Mutating a nanobody against a cupin domain protein

The target is a cupin type-2 domain-containing protein from unclassified Betaproteobacteria, and the sequence used here may be a single domain of it.

Target sequence: MAKIVNTYDVPRLYSQNDGRFRYEAVKENVLGLKNICGEIVVYPPGSSGASHKHIGTEHLFYITEGRGTIYIDDQPQEVKAGDFIAVFDGERHWFKNHTQETFAFLELFAPVKYQSIWDNPDLK

Starting binder, a nanobody of 116 residues: EVQLQASGGGLVQAGGSLRLSCAASRSISDFLLFGWYRQAPGKQRELVASINDYGIIVYPDSVKGRFAISRDNAENTVYLQMNSLKPEDTAVYYCNTFGPRHRVFWGQGTQVTVSS

Predicted complex (target, then binder):
Amino acid sequence: MAKIVNTYDVPRLYSQNDGRFRYEAVKENVLGLKNICGEIVVYPPGSSGASHKHIGTEHLFYITEGRGTIYIDDQPQEVKAGDFIAVFDGERHWFKNHTQETFAFLELFAPVKYQSIWDNPDLK
Amino acid sequence: EVQLQASGGGLVQAGGSLRLSCAASRSISDFLLFGWYRQAPGKQRELVASINDYGIIVYPDSVKGRFAISRDNAENTVYLQMNSLKPEDTAVYYCNTFGPRHRVFWGQGTQVTVSS
């Protein structure tokens, strides 16, 4: 059965280091989805995330509000509301909001990282 | 909607202190985040302190240990205590806040000038 959740009914989670916050709306215990997960992330003016990569999943970003910069393998790209961004397995990325307004996006990834979890720890 | 009024800037010698105030036009208890930013000529506006509705405080390394943000909900005011000021702290300082729908509201700036 289809499920509907409004972003503002999902608990707001704050980063400890940078003022960013997120709503983890796209996950099994919220929407019942098993193969897709994600979140809305909100970047206050001047905030930035940390560089990271993931193994075994693809990221899709959709910019919902404002404009900012994504860094992919250290190369900057300007992005704005309405942009879709694909980040592929193993690519390092992070965002920065250089502007004086809100920057926010939906982040989805699929598959969920279940492929990186082994029943036998010796195979990790 | 909220209006913010930043004040308390001025001229001070290096090593000195200033306290900035950001007065809000209404209750601040429903707002998600308050921040102090600064902008030197020719540079981008940068965060110098923030405090959220959970009480989590953020400082960049350039001011950590010297600046302190606080808020007084009874007075609808957010403060920035600036100690051990350096010439590189010279800038226009702005406060802002985030409403519950993620709208950003900015105050007018207040000039801080630190002489050597």

The site is made largely of target loops, including R12 and Y14, the stretch from Q16 to G19, the prolines P44 and P45, and Q100 to T102. Strands supply F21, Y23 and V42, and a helix supplies Y8. Numbering runs sequentially along each chain and follows no antibody scheme. All structures and effects on binding described here are computed predictions, not measurements.

At the start, the binder's CDR1 and CDR2 meet the region around target Y14, CDR3 lies against target Y8, F21, Y23 and the prolines, and framework residues Y37, R45 and W106 cover target P45 and Q100. Each step mutates the parent, meaning the best design so far, and its mutations are carried forward only if the variant scores above that parent.

Step 1 makes R101W in CDR3, and the variant scores far below the parent. The arginine rests against target Y8, whereas the tryptophan variant has no reliable predicted placement. A broad, rigid ring may fit poorly where a flexible, charged chain lay, but there are no new contacts to confirm this.

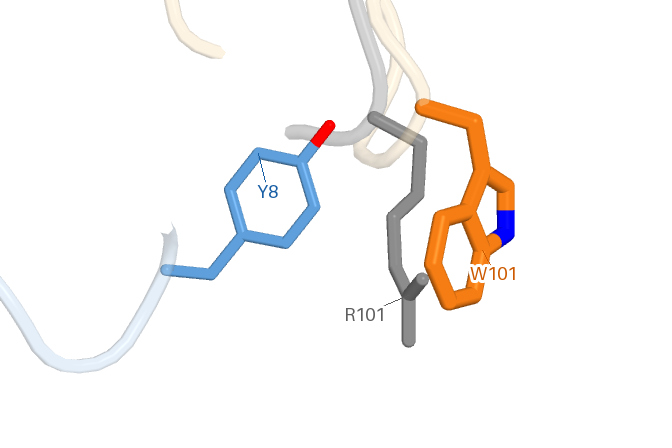
R101W beside target Y8, with the old side chain in gray, the new one in orange and target residues in blue. The close-ups each come from a single predicted structure, whose polar contacts are dashed; the text counts only contacts that most of the models share.

Step 2, F98Y in CDR3, scores far below the parent. The phenylalanine lies against target F21, P44, P45 and T102, and with tyrosine the complex is no longer modelled with confidence. The only addition is a hydroxyl, which suggests that this mostly nonpolar patch lacks either room or a hydrogen-bond partner for it.

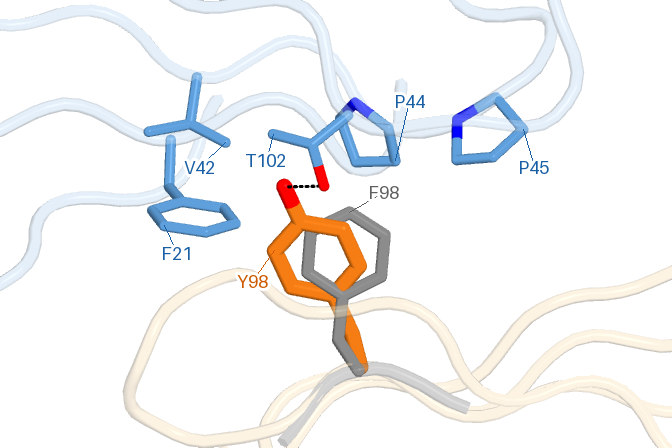
F98Y with target F21, V42, P44, P45 and T102.

Step 3 combines V58Q in CDR2 with N96S and F98Q in CDR3 and scores far below the parent. The binder shifts to a different pose. Its residue 58 leaves target N17 and D18 to hydrogen-bond with Y71, and residue 96 loses a faint contact with target P45. Binder Q98 lies against target Q77 and E78, bonding to the latter's backbone. Losing a nonpolar anchor at 98 could explain the move, though the three mutations cannot be separated.

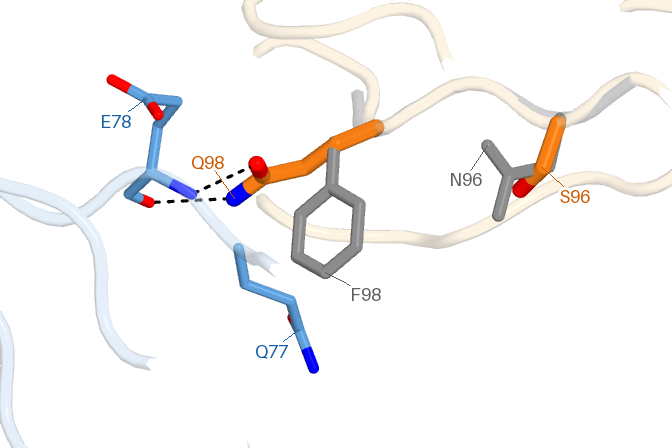
F98Q and N96S with target Q77 and E78, the old binder laid onto the new pose.

In step 4, D53P and I56R in CDR2 join V104K in CDR3, and the result scores far below the parent. Binder D53 had a salt bridge to target R12 and a hydrogen bond to Y14, I56 grazed target Y14 and Q16, and V104 rested on target P45. The variant cannot be placed reliably. Proline can make neither of the aspartate's polar bonds, which is one possible cause among several.

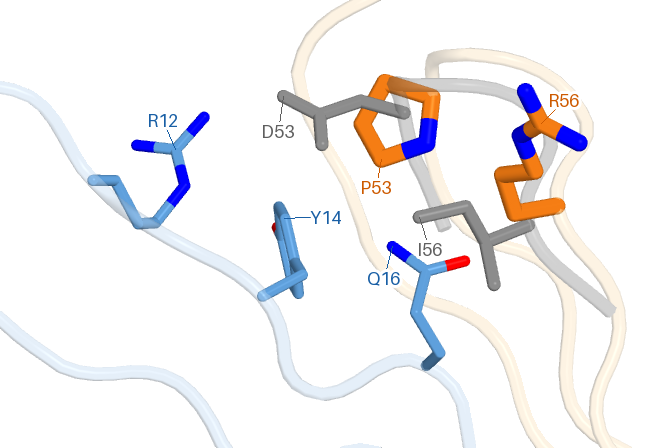
I56R and D53P with target R12, Y14 and Q16, the variant laid onto the parent's pose.

Step 5 tries N52M in CDR2, which scores below the parent. Methionine keeps the asparagine's contact with target Y14 and also reaches G19, while binder I56 settles against Y14. However, binder L33 leaves target P44, and binder Y54 loses its hydrogen bond to the backbone of target R12. The longer side chain seems to gain contact at its neighbours' expense.

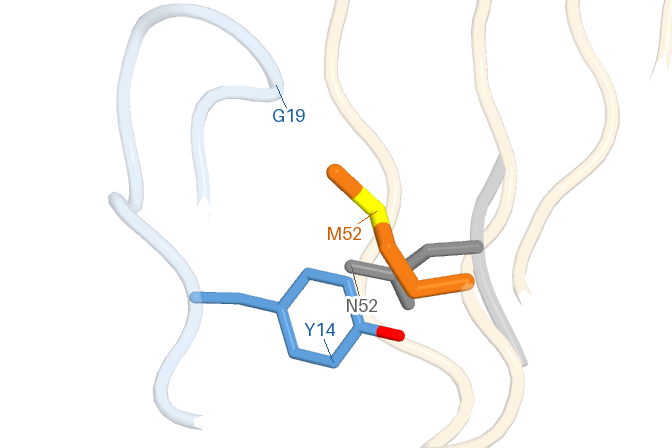
N52M with target Y14 and G19.

With N96A in CDR3, step 6 scores about level with the parent, which stays. The asparagine only brushes target P45, and alanine makes no lasting contact. Elsewhere, binder L33 loses target P44, and both the D53 salt bridge and the Y54 hydrogen bond to target R12 disappear. The contacts do not explain why these losses cost so little.

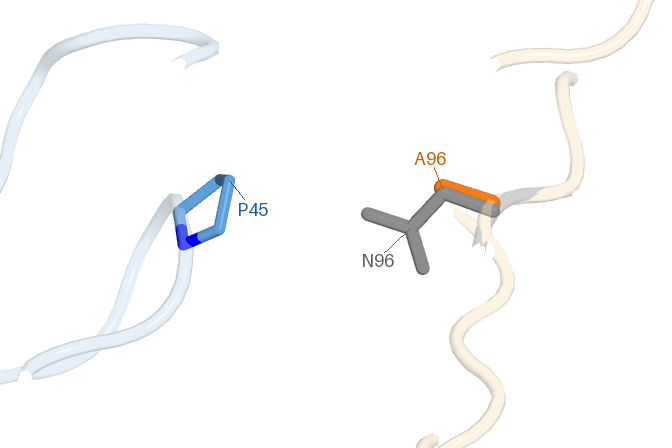
N96A with target P45.

Step 7 introduces V104P in CDR3 and scores far below the parent. Valine sits against target P45, while the proline variant yields no trustworthy complex. Proline removes a backbone NH and restricts the chain's shape, so it may distort the stretch that carries binder H102 and W106.

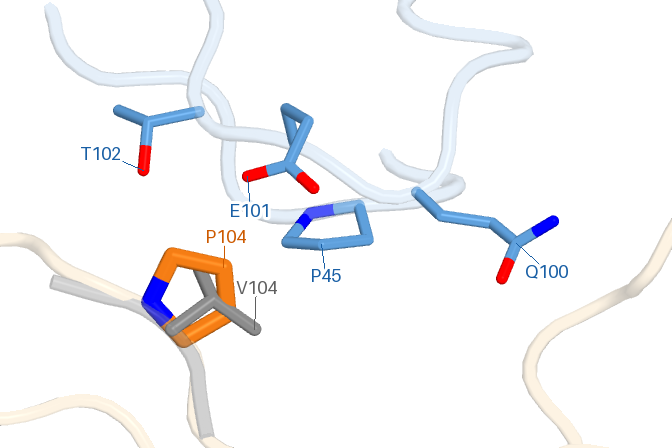
V104P with target P45, Q100, E101 and T102.

Step 8 puts F98W, P100F and H102F into CDR3, and together they score far below the parent. No dependable pose emerges. In the parent, binder H102 touches target Y8, F21, Y23 and V42 and hydrogen-bonds to Y23, a bond that a phenylalanine ring cannot make. The other mutations add bulk at the target's prolines and near its Y8, so any of the three may contribute.

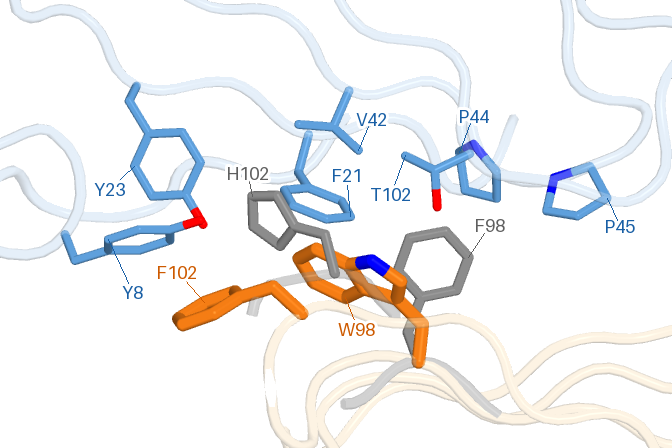
H102F and F98W with target Y8, F21, Y23, V42, P44, P45 and T102, the variant laid onto the parent's pose.

Step 9 brings D53F in CDR2 together with R101L and V104N in CDR3, scoring far below the parent. The old residues meet target R12 and Y14, Y8, and P45 respectively, and the new ones cannot be located with confidence. Removing the charge that pairs with R12 and offering a polar amide to P45 are both plausible costs.

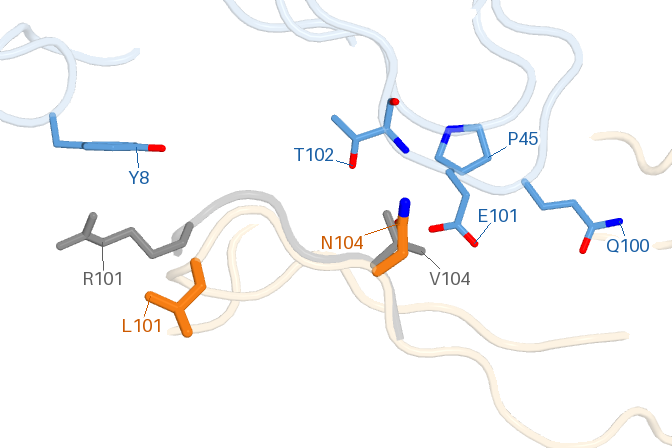
V104N and R101L with target Y8, P45, Q100, E101 and T102, the variant laid onto the parent's pose.

Step 10 changes one residue in each CDR, with L33Y, V58H and R101I, and scores far below the parent. Binder L33 had touched target P44, V58 target N17 and D18, and R101 target Y8. The variant's placement is uncertain, so crowding by the two new rings is only a guess.

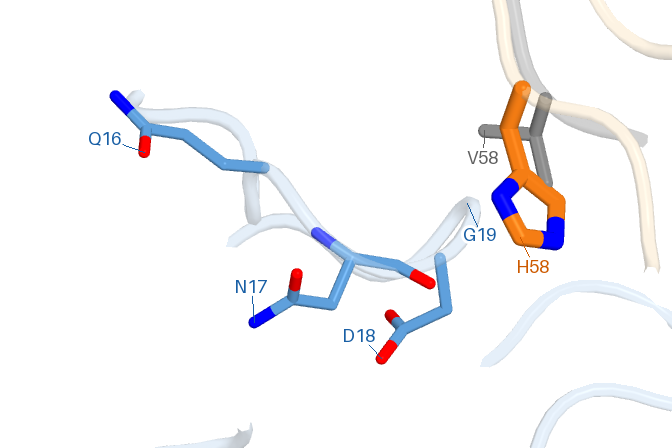
V58H with target Q16, N17, D18 and G19.

Step 11 also changes one residue in each CDR, with S29L, I56E and P100R, and scores above the parent. Binder position 29 has no stable target contact before or after. Position 56 still grazes target Y14 but no longer Q16. Position 100 exchanges a light touch on target Y8 for a place near the like-charged R12, which would normally be unfavorable. These contacts do not account for the gain, and all three mutations pass into the new parent.

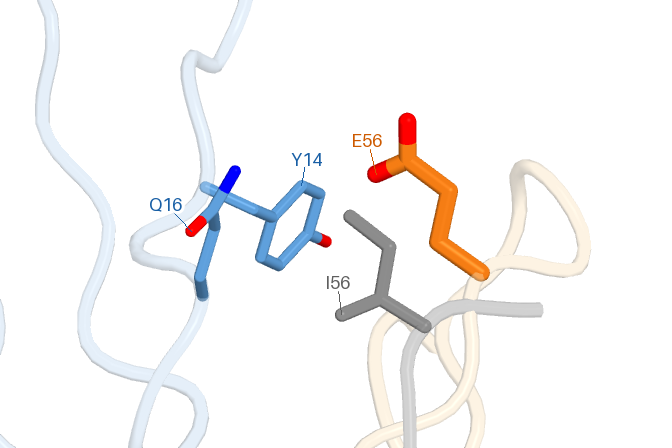
I56E with target Y14 and Q16.

Step 12 adds F34L, G55D and G99D, again one per CDR, and the variant scores above the parent and replaces it. None of these positions holds a steady contact with the target in either design. Nearby, binder F98 trades target P45 for V42, and binder L32 loses its backbone hydrogen bond to target Y14. The benefit may be indirect, since replacing glycines can stiffen loops, but no single mutation can be credited.

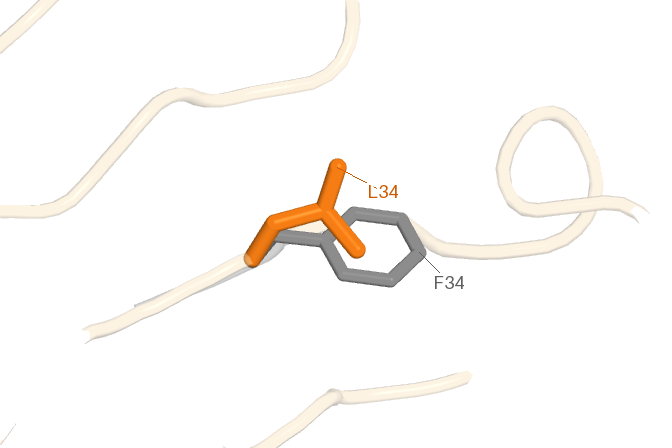
F34L, with no target residue close enough to be drawn.

Step 13 pairs F98I with the reversions E56I and R100P and scores about the same as the parent, so none is kept. Of the phenylalanine's contacts with target F21, V42, P44 and T102, isoleucine retains only P44. Binder L33 gains target Y14 and F21, binder H102 gains target E65, and binder R45 stops resting against target Q100. Binder positions 56 and 100 remain marginal contacts. Gains and losses may be cancelling here.

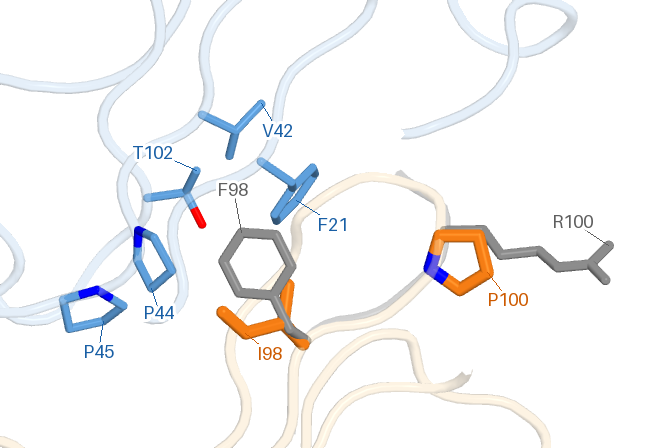
F98I and R100P with target F21, V42, P44, P45 and T102.

Step 14, L32E in CDR1, scores far below the parent. Leucine lies against target R12 and F21. Glutamate keeps the R12 contact, adds a salt bridge to it and restores the backbone hydrogen bond to target Y14, but gives up F21. Nonpolar cover on that ring appears to be worth more than the new bonds, perhaps because a partly buried charge must shed its water.

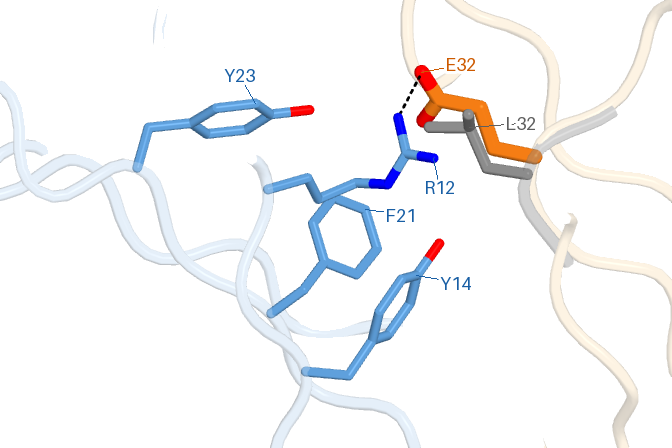
L32E with target R12, Y14, F21 and Y23.

Step 15 makes F98I alone, which scores above the parent and is kept. Isoleucine again touches only target P44, while binder L33 gains target Y14 and F21 and binder H102 gains target E65. The smaller side chain probably lets its neighbours settle closer. The comparison with step 13 suggests that one or both reversions there masked this benefit.

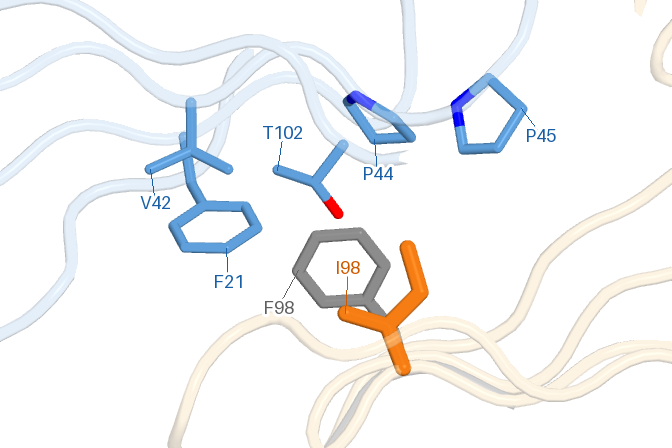
F98I with target F21, V42, P44, P45 and T102.

In step 16, N52W in CDR2 scores far below the parent. Tryptophan extends the asparagine's contact with target Y14 to G19 and F21, but binder L33 loses target Y14 and binder V58 loses target D18. As with methionine, extra bulk here seems to displace neighbouring contacts.

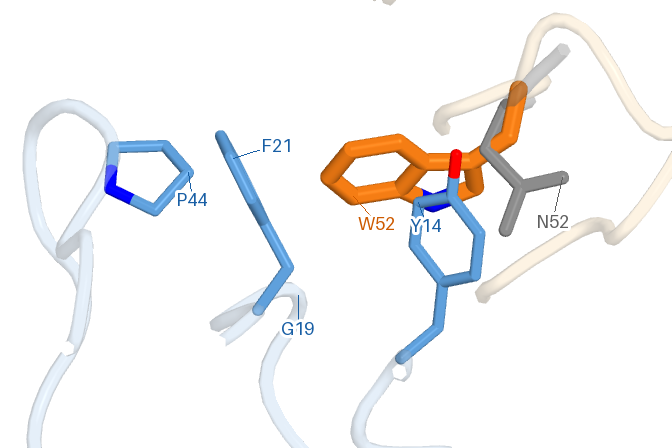
N52W with target Y14, G19, F21 and P44.

Step 17 combines D53E and Y54D in CDR2 with R101H in CDR3, scores on a par with the parent and is set aside. Glutamate preserves the salt bridge to target R12 and the hydrogen bond to Y14, and also leans on that ring. Binder D54 only skims target Y14, where the tyrosine had rested, and binder H101 keeps the contact with target Y8. The main interactions survive, which may be why little changes.

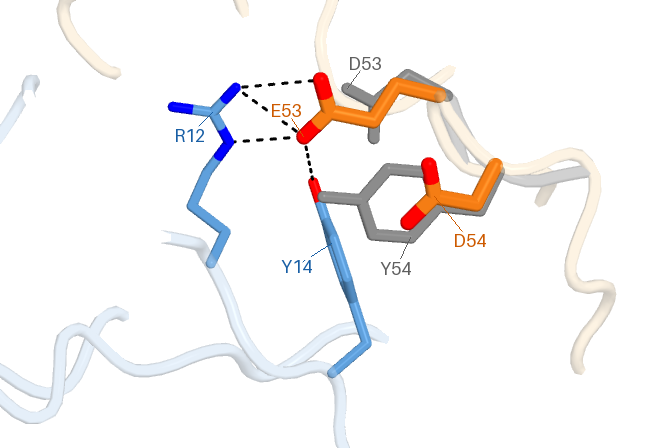
D53E and Y54D with target R12 and Y14.

Step 18 makes R100K in CDR3 and scores about even with the parent, so the arginine stays. That arginine sits near the positive charge of target R12, whereas lysine lightly touches target Y8. The position seems indifferent to which of the two basic residues it carries.

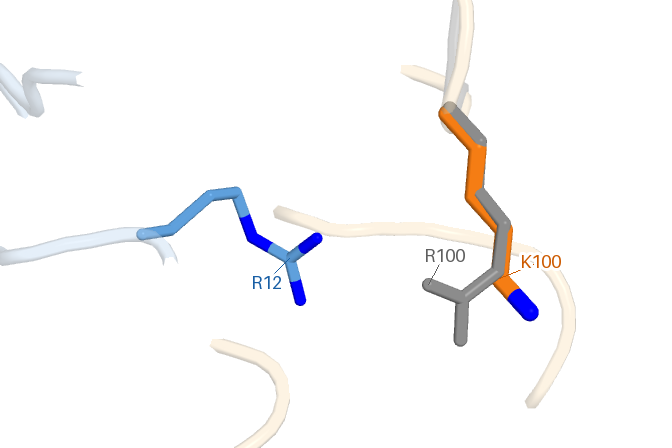
R100K with target R12.

The best design overall comes from step 15 and carries S29L, F34L, G55D, I56E, F98I, G99D and P100R. It scores far above the starting nanobody, and its interface is predicted with confidence.

Final sequence: EVQLQASGGGLVQAGGSLRLSCAASRSILDFLLLGWYRQAPGKQRELVASINDYDEIVYPDSVKGRFAISRDNAENTVYLQMNSLKPEDTAVYYCNTIDRRHRVFWGQGTQVTVSS

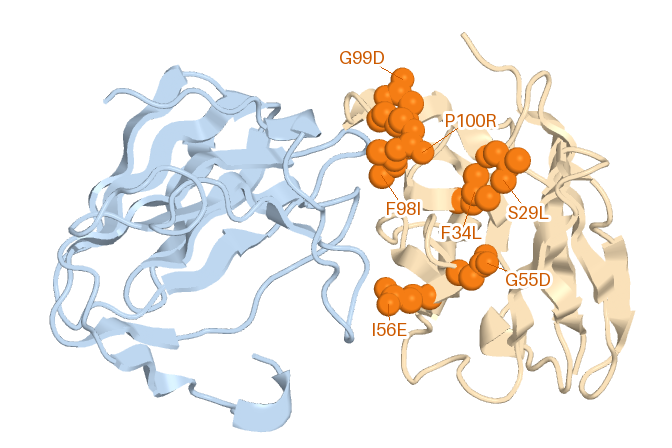
The whole final complex, with the target in pale blue, the binder in pale orange and side chains that differ from the start as orange spheres.

Against this target, the predictions favor moderately sized nonpolar side chains over its F21, P44 and P45. The binder supplies leucines at 32 and 33, valine at 104, and isoleucine in preference to phenylalanine at 98. Binder H102 sits among target Y8, F21, Y23 and V42 and hydrogen-bonds to Y23 and E65, while framework Y37, R45 and W106 hold target P45 and Q100, although none of these four was tested alone. Near target R12 and Y14, the best-scoring designs have a compact asparagine at binder position 52 and an acidic residue at 53. Against target Y8, they have arginine or histidine at 101.

The predictions disfavor bulk at binder position 52, glutamate at 32, tyrosine at 98, tryptophan at 101 and proline at 104. More contacts at a mutated residue are a poor guide to predicted affinity here. The gains come from groups of mutations at or beyond the edge of the interface, and from trimming one central side chain in a way that appears to improve the fit of those around it.